A binder for this site on RsfS, the ribosomal silencing factor from Cytophagia, had to cover aromatic and aliphatic side chains that lay right among charged ones. Burying a greasy surface is generally favorable, but stripping water from a neighboring charge is costly unless a polar partner takes its place.

The target sequence was: MKEKNQLVNSKKLSNIIAKSMKDKKAKEVSIINLEKIKNSICDYFVICSGNSGIQIDSIAENIEKKVFENTNEKPWKKEGEFNKEWLILDFVNVVAHIFLKEKRYHYNLDKLWGDGNNIIEK

The starting binder, a nanobody, was: QVQLQESGGGLVQAGGSLRLSCAASGTNFRIRSAGWYRQAPGKERELVAGIYIGGIIIYADSVKGRFTISRDNAKNTVYLQMNSLKPEDTAVYYCAVSVLRRGEDPEYLDYWGQGTQVTVSS

Predicted starting complex, target first:
Amino acid sequence: MKEKNQLVNSKKLSNIIAKSMKDKKAKEVSIINLEKIKNSICDYFVICSGNSGIQIDSIAENIEKKVFENTNEKPWKKEGEFNKEWLILDFVNVVAHIFLKEKRYHYNLDKLWGDGNNIIEK
Amino acid sequence: QVQLQESGGGLVQAGGSLRLSCAASGTNFRIRSAGWYRQAPGKERELVAGIYIGGIIIYADSVKGRFTISRDNAKNTVYLQMNSLKPEDTAVYYCAVSVLRRGEDPEYLDYWGQGTQVTVSS
Repeated sequence: MKEKNQLVNSKKLSNIIAKSMKDKKAKEVSIINLEKIKNSICDYFVICSGNSGIQIDSIAENIEKKVFENTNEKPWKKEGEFNKEWLILDFVNVVAHIFLKEKRYHYNLDKLWGDGNNIIEK
Repeated sequence: QVQLQESGGGLVQAGGSLRLSCAASGTNFRIRSAGWYRQAPGKERELVAGIYIGGIIIYADSVKGRFTISRDNAKNTVYLQMNSLKPEDTAVYYCAVSVLRRGEDPEYLDYWGQGTQVTVSS
């Protein structure tokens, strides 16, 4: 009954992603726990900032590499590739957000996230 | 299987307003991201507005301040409120959604509507 197709523990996956971000010198790395929020679209957001489009690509590539090496999981979807100002890697229960530093405040992430774990999308 | 039904297009005078709707129907799915695209004759399809995981909203520069994207998760419907319409907004508008379908064999799928014509007369 031990199948490679089972989803990885969300907390473990979130920690792998955050470490992968730090390995590539990402700034403002945060893990937001959404597990207690009813109707949440996922269990965790993992968020960071990069200084350039090249660094954002490097961060995303490292996340994909490290997640695959540790869990055999690949992102189910990537979003936001059209200008390299933000990228989303969707692992279903954990969603990674990589923002160009200057754009992180433009998208009002500080207002959405606050200082807590209370992000609810309706 | 998920099906999209677009509505709300038509003919309107410059300066007027229209509200486009895109209703998704089906079973065992959740919309993870959605967008409105448009294509004028002789031009490539372009993103008009998108709403992504985490509440990230993007607008094309040409529509900022005039168009608003929103969604109603209870109705599985995505809206585009278009105000202060200009003749250059004339195009076929397409709804696109990315859906996570749950179940025994979960899938991440992209769906497109068939398009609705918006014509803005001067």

All structures here were predicted, and the binding outcomes were computed from them rather than measured. Residues are numbered sequentially along each chain, not by an antibody scheme. Each mutant was made from the best binder so far, the parent sequence, and a change was carried forward only where stated.

With R102->V, predicted binding to the target got worse. The CDR3 arginine had only grazed target I41, V92 and N93, but valine kept no lasting contact, and binder L100 lost its hold on target V92. The long side chain may have helped seat the surrounding loop.

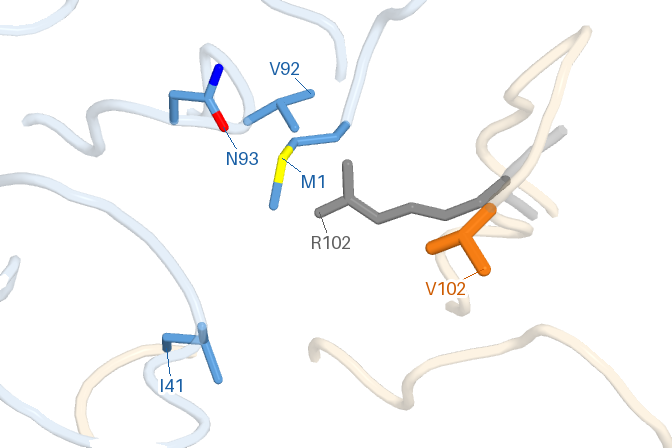
R102->V near target M1, I41, V92 and N93, with the old side chain gray, the new one orange and target residues blue. Throughout, dashed lines are the polar contacts of just the one model drawn; some don't hold up in repeat predictions, and the text doesn't count them.

When introduced into this binder, S98->T severely impaired predicted binding. The CDR3 serine had hydrogen-bonded to target K77, whereas threonine merely rested against it. Threonine also carries a hydroxyl, so its extra methyl group probably spoiled the fit.

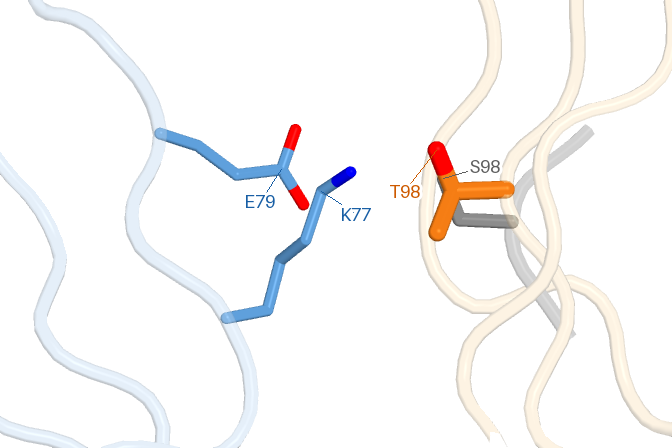
S98->T beside target K77 and E79.

P106->I yielded a binder expected to grip more firmly, and it became the parent sequence. Proline in CDR3 had touched target W76. Isoleucine kept that contact, reached target N5 and L7, and formed a main-chain hydrogen bond with target E3. Hydrogen bonds also appeared from binder I53, R102 and G103 to target H97, N93 and N5, respectively. Unlike proline, isoleucine has a backbone NH, which plausibly helped the loop pair with the target's N-terminal strand.

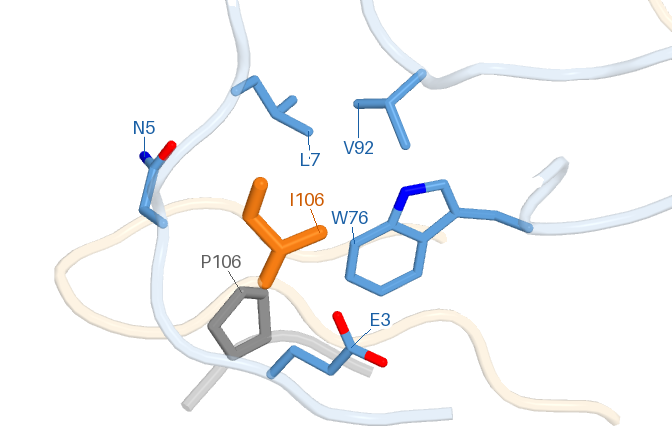
P106->I among target E3, N5, L7, W76 and V92.

With D105->P, the mutant ranked alongside the parent sequence in predicted binding. This CDR3 position gave up a salt bridge to target K2 and only brushed target K4 and N5. Some hydrogen bonds elsewhere disappeared, perhaps offset by a salt bridge from binder R102 to target E121 and contact between binder L109 and target M1.

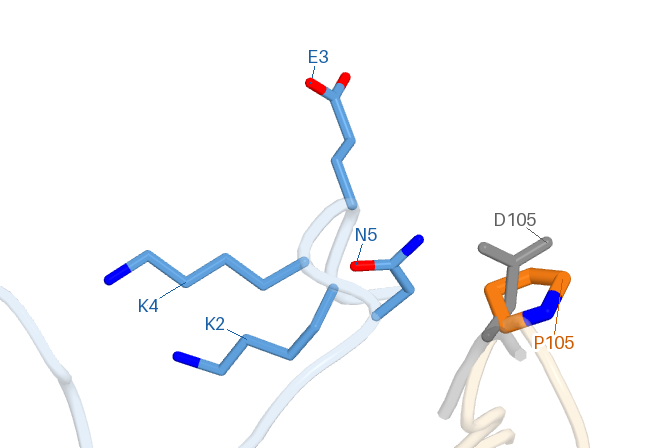
D105->P beside target K2, E3, K4 and N5.

When D110->V was introduced, modelled binding was greatly weakened. The CDR3 aspartate had formed a salt bridge with target K77, and the mutant could not be placed reliably on the target. A likely reason was that valine left the lysine without a countercharge from the binder.

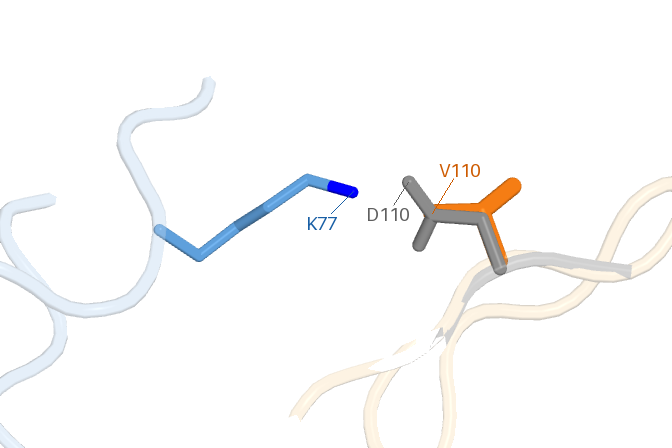
D110->V laid onto the parent sequence's pose, near target K77.

The S98->D change sharply decreased predicted affinity. In place of serine's hydrogen bond to target K77, a salt bridge might have seemed possible, yet no trustworthy pose emerged. Aspartate may have been too large, or too close to the acidic target E79.

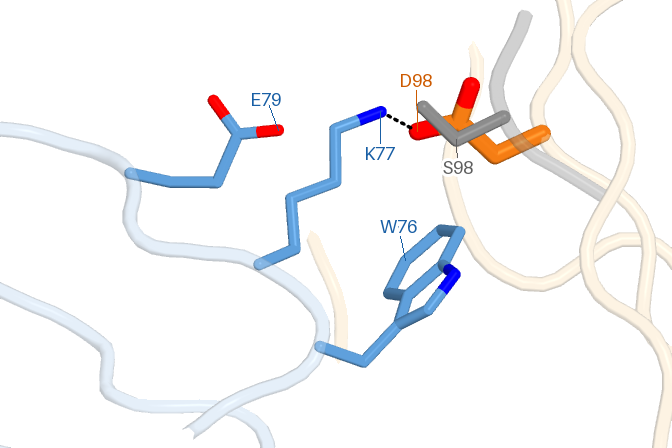
S98->D with target W76, K77 and E79.

As for Y52->N, computed binding got worse. The CDR2 tyrosine had lain against target E79 and W86, while asparagine touched target W86 and I88. Neighboring binder I53 traded its contacts with target I41 and H97 for E79 and D90. The small amide was probably a poor substitute for a broad ring against tryptophan.

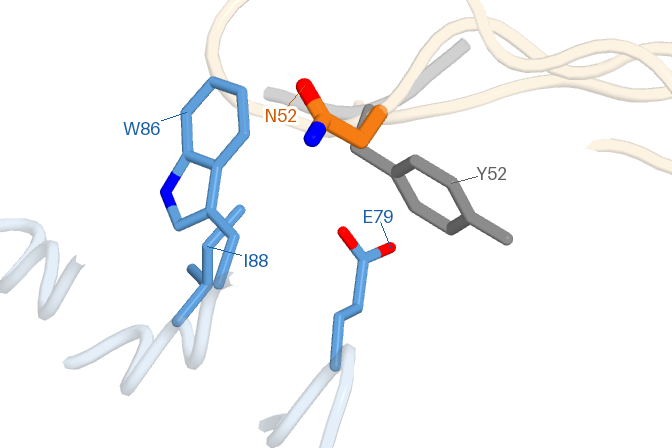
Y52->N among target E79, W86 and I88.

Once introduced, I58->H improved predicted binding and joined P106->I in the parent sequence. The CDR2 isoleucine had leaned on target W86 and Y107. Histidine instead met target F82, as did binder L47 in the framework and Y52. Gathering these side chains around the phenylalanine seemed to outweigh the contacts given up.

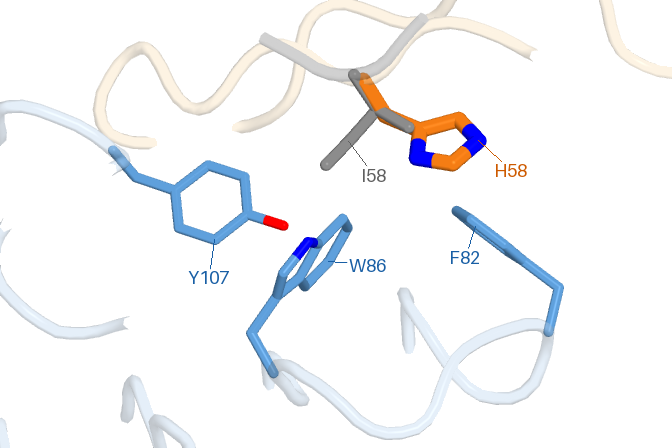
I58->H with target F82, W86 and Y107.

I106->Y gave a binder predicted to hold about as firmly as the parent sequence. Tyrosine still touched target L7 and W76, but the main-chain bond moved from target E3 to K4. Binder Y108 gained a backbone bond to target K2, while bonds to target N5 and N93 vanished and the acidic binder D105 and E107 approached target E3. The loop apparently found another alignment with no net benefit.

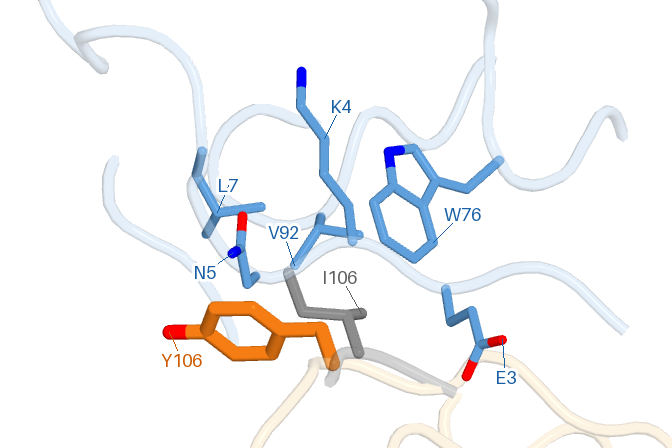
I106->Y among target E3, K4, N5, L7, W76 and V92.

With R30->N, predicted binding stood level with the parent sequence. The CDR1 arginine's hydrogen bond to the backbone of target N39 was lost, and asparagine found no stable partner. Either that bond mattered little, or a new one from binder R102 to the backbone of target I41 compensated.

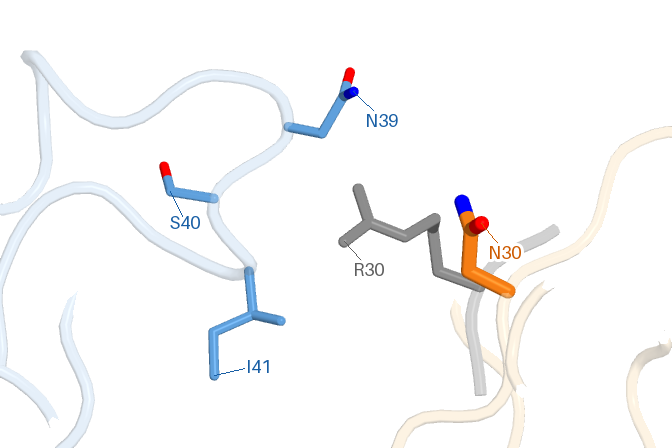
R30->N near target N39, S40 and I41.

When G55->F was introduced, computed binding was weakened. The CDR2 glycine had made no persistent contact, and phenylalanine reached target L112, so the contacts did not explain the loss. The loop may have needed a backbone shape that glycine adopts more easily.

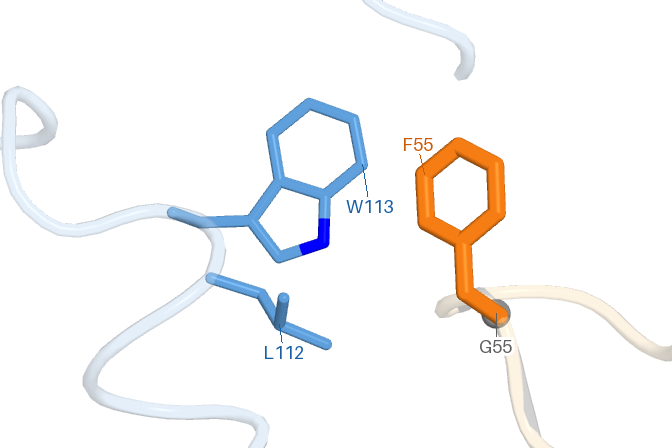
G55->F beside target L112 and W113.

The D105->G change did not appreciably alter predicted affinity. Glycine only skimmed target E3, K4 and N5, and the salt bridge to target K2 went, along with backbone bonds from binder G103 and E104 to target N5. As with proline, the bridge appeared dispensable.

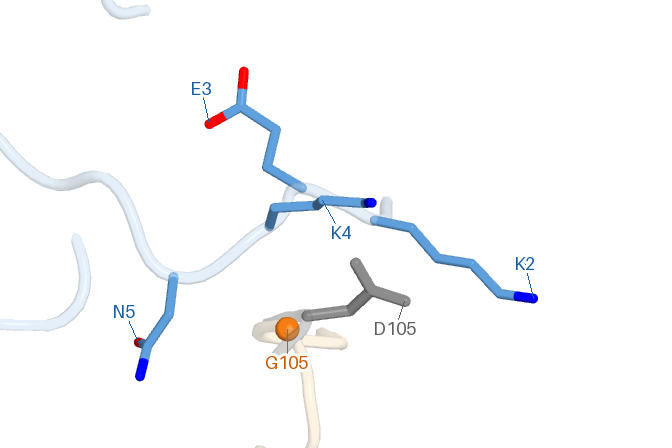
D105->G near target K2, E3, K4 and N5.

In the case of E107->G, modelled binding stayed about where it was. The CDR3 glutamate had rested on target K2, and glycine made no lasting contact. Binder D105 also stopped lying against that lysine, and binder G103 and E104 lost their bonds to target N5, suggesting that these contacts contributed little.

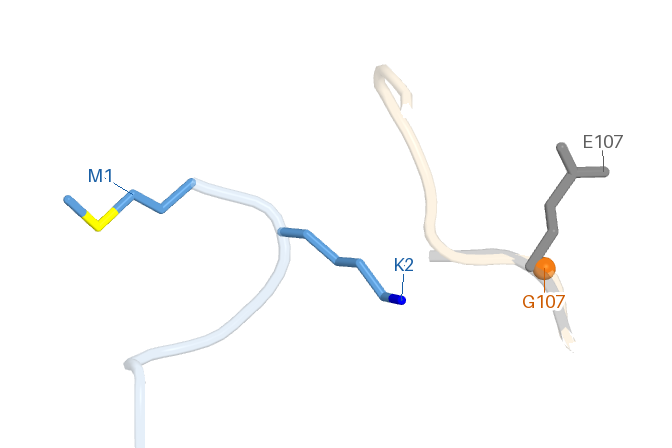
E107->G beside target M1 and K2.

Placed in this binder, R32->Y badly impaired predicted binding. The CDR1 arginine had formed a salt bridge with target D90 and hydrogen bonds to the backbone of target I41 and V92. With tyrosine, no dependable binding arrangement was found. A neutral ring with a single hydroxyl presumably could not replace a charged group that donates hydrogen bonds in several directions.

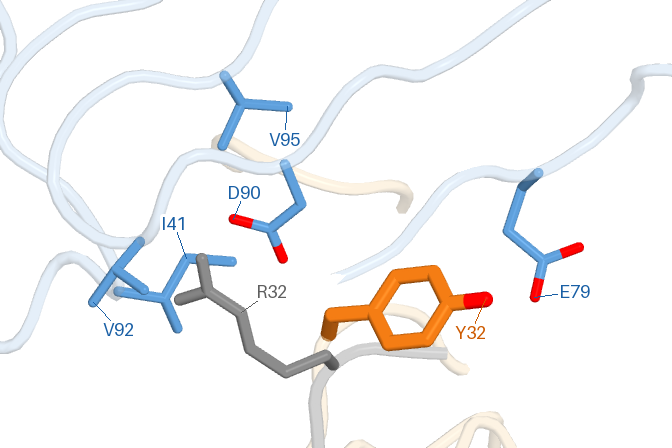
R32->Y among target I41, E79, D90, V92 and V95.

D105->S yielded a binder expected to grip about as firmly as the parent sequence. Serine dropped the salt bridge to target K2 without a replacement, and the loop lost backbone bonds to target E3 and N5. Even the bond from binder I106 to target E3 thus seemed expendable, a caution against crediting it alone for the earlier gain.

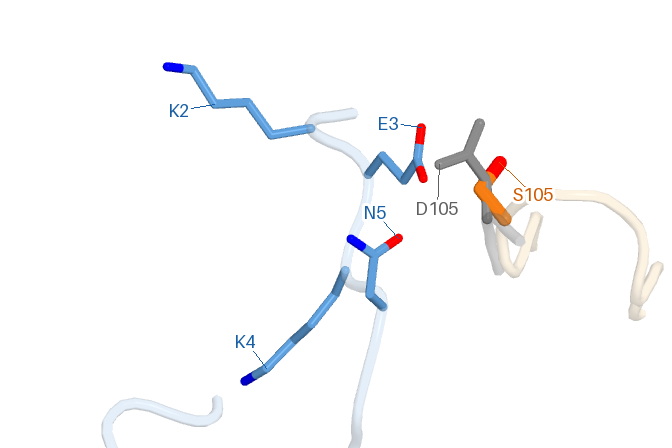
D105->S alongside target K2, E3, K4 and N5.

With Y108->H, the mutant ranked below the parent sequence in predicted binding. Histidine at this CDR3 position still touched target W76 and K77, but lacked tyrosine's hydrogen bond to target D90 and its main-chain bond to target M1. Loop bonds to target N5 and N93 also went. The shorter side chain probably could not reach the aspartate.

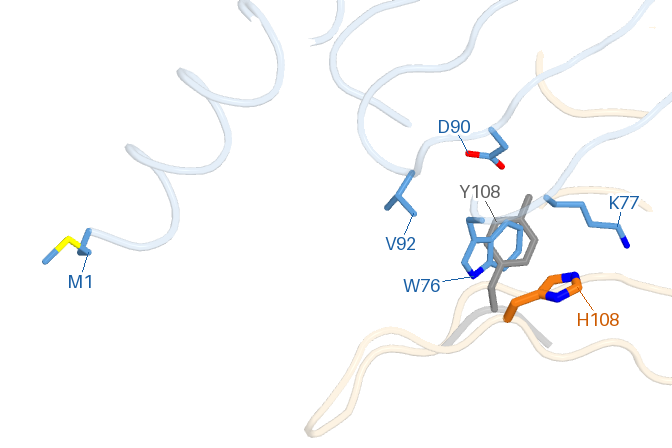
Y108->H among target M1, W76, K77, D90 and V92.

When S98->E was introduced, predicted binding was drastically weakened, and no credible pose replaced the one in which serine bonded to target K77. Since neutral threonine had also fared badly, limited room was a better common explanation than charge alone.

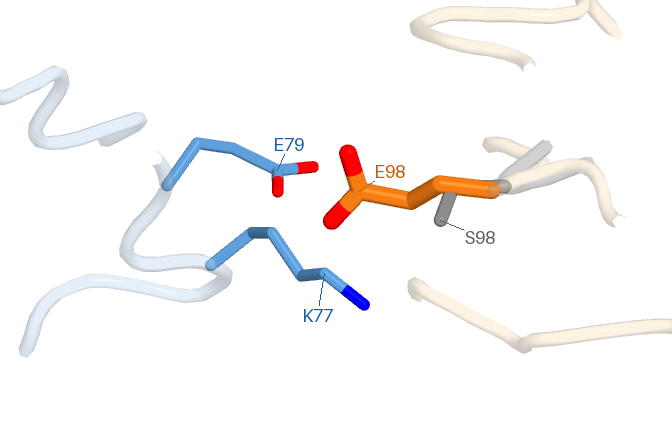
S98->E laid onto the parent sequence's pose, near target K77 and E79.

The D105->N change left computed affinity essentially unaltered. The neutral amide lost the salt bridge to target K2 and made only glancing contact with target E3, K4 and N5, while binder E104 lost its backbone bond to target N5. Like the other replacements here, it suggested that the charge was unnecessary.

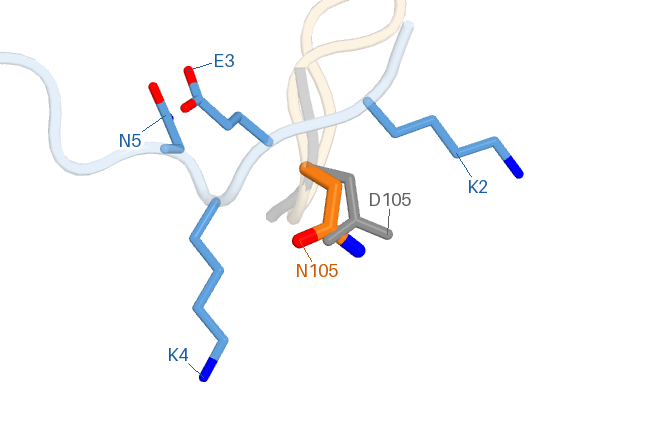
D105->N with target K2, E3, K4 and N5.

The best design overall carried P106->I + I58->H. It had a confidently modelled interface and was predicted to bind far better than the starting nanobody.

Its sequence was: QVQLQESGGGLVQAGGSLRLSCAASGTNFRIRSAGWYRQAPGKERELVAGIYIGGIIHYADSVKGRFTISRDNAKNTVYLQMNSLKPEDTAVYYCAVSVLRRGEDIEYLDYWGQGTQVTVSS

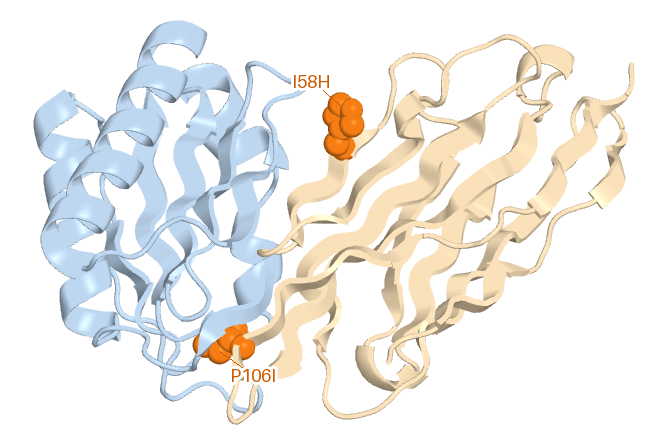
The final complex, with the target pale blue, the binder pale orange and the side chains from P106->I + I58->H as orange spheres.

Taken together, the predictions favored a binder that gave the target's central charges well-fitted partners. Target K77 called for a small serine at binder position 98 and an aspartate at 110, while target D90 called for arginine at binder 32 and tyrosine at 108. Around that polar core, they favored tyrosine at binder 52 against target W86, histidine at binder 58 against target F82, and a sizeable hydrophobic residue at binder 106, isoleucine or tyrosine rather than proline, against target L7 and W76. Binder positions 30, 105 and 107 tolerated the replacements tried, despite their modelled contacts. The predictions argued most strongly against enlarging binder S98 or putting uncharged residues in place of R32 or D110, and also against shortening Y52, R102 or Y108, or adding a bulky ring at G55.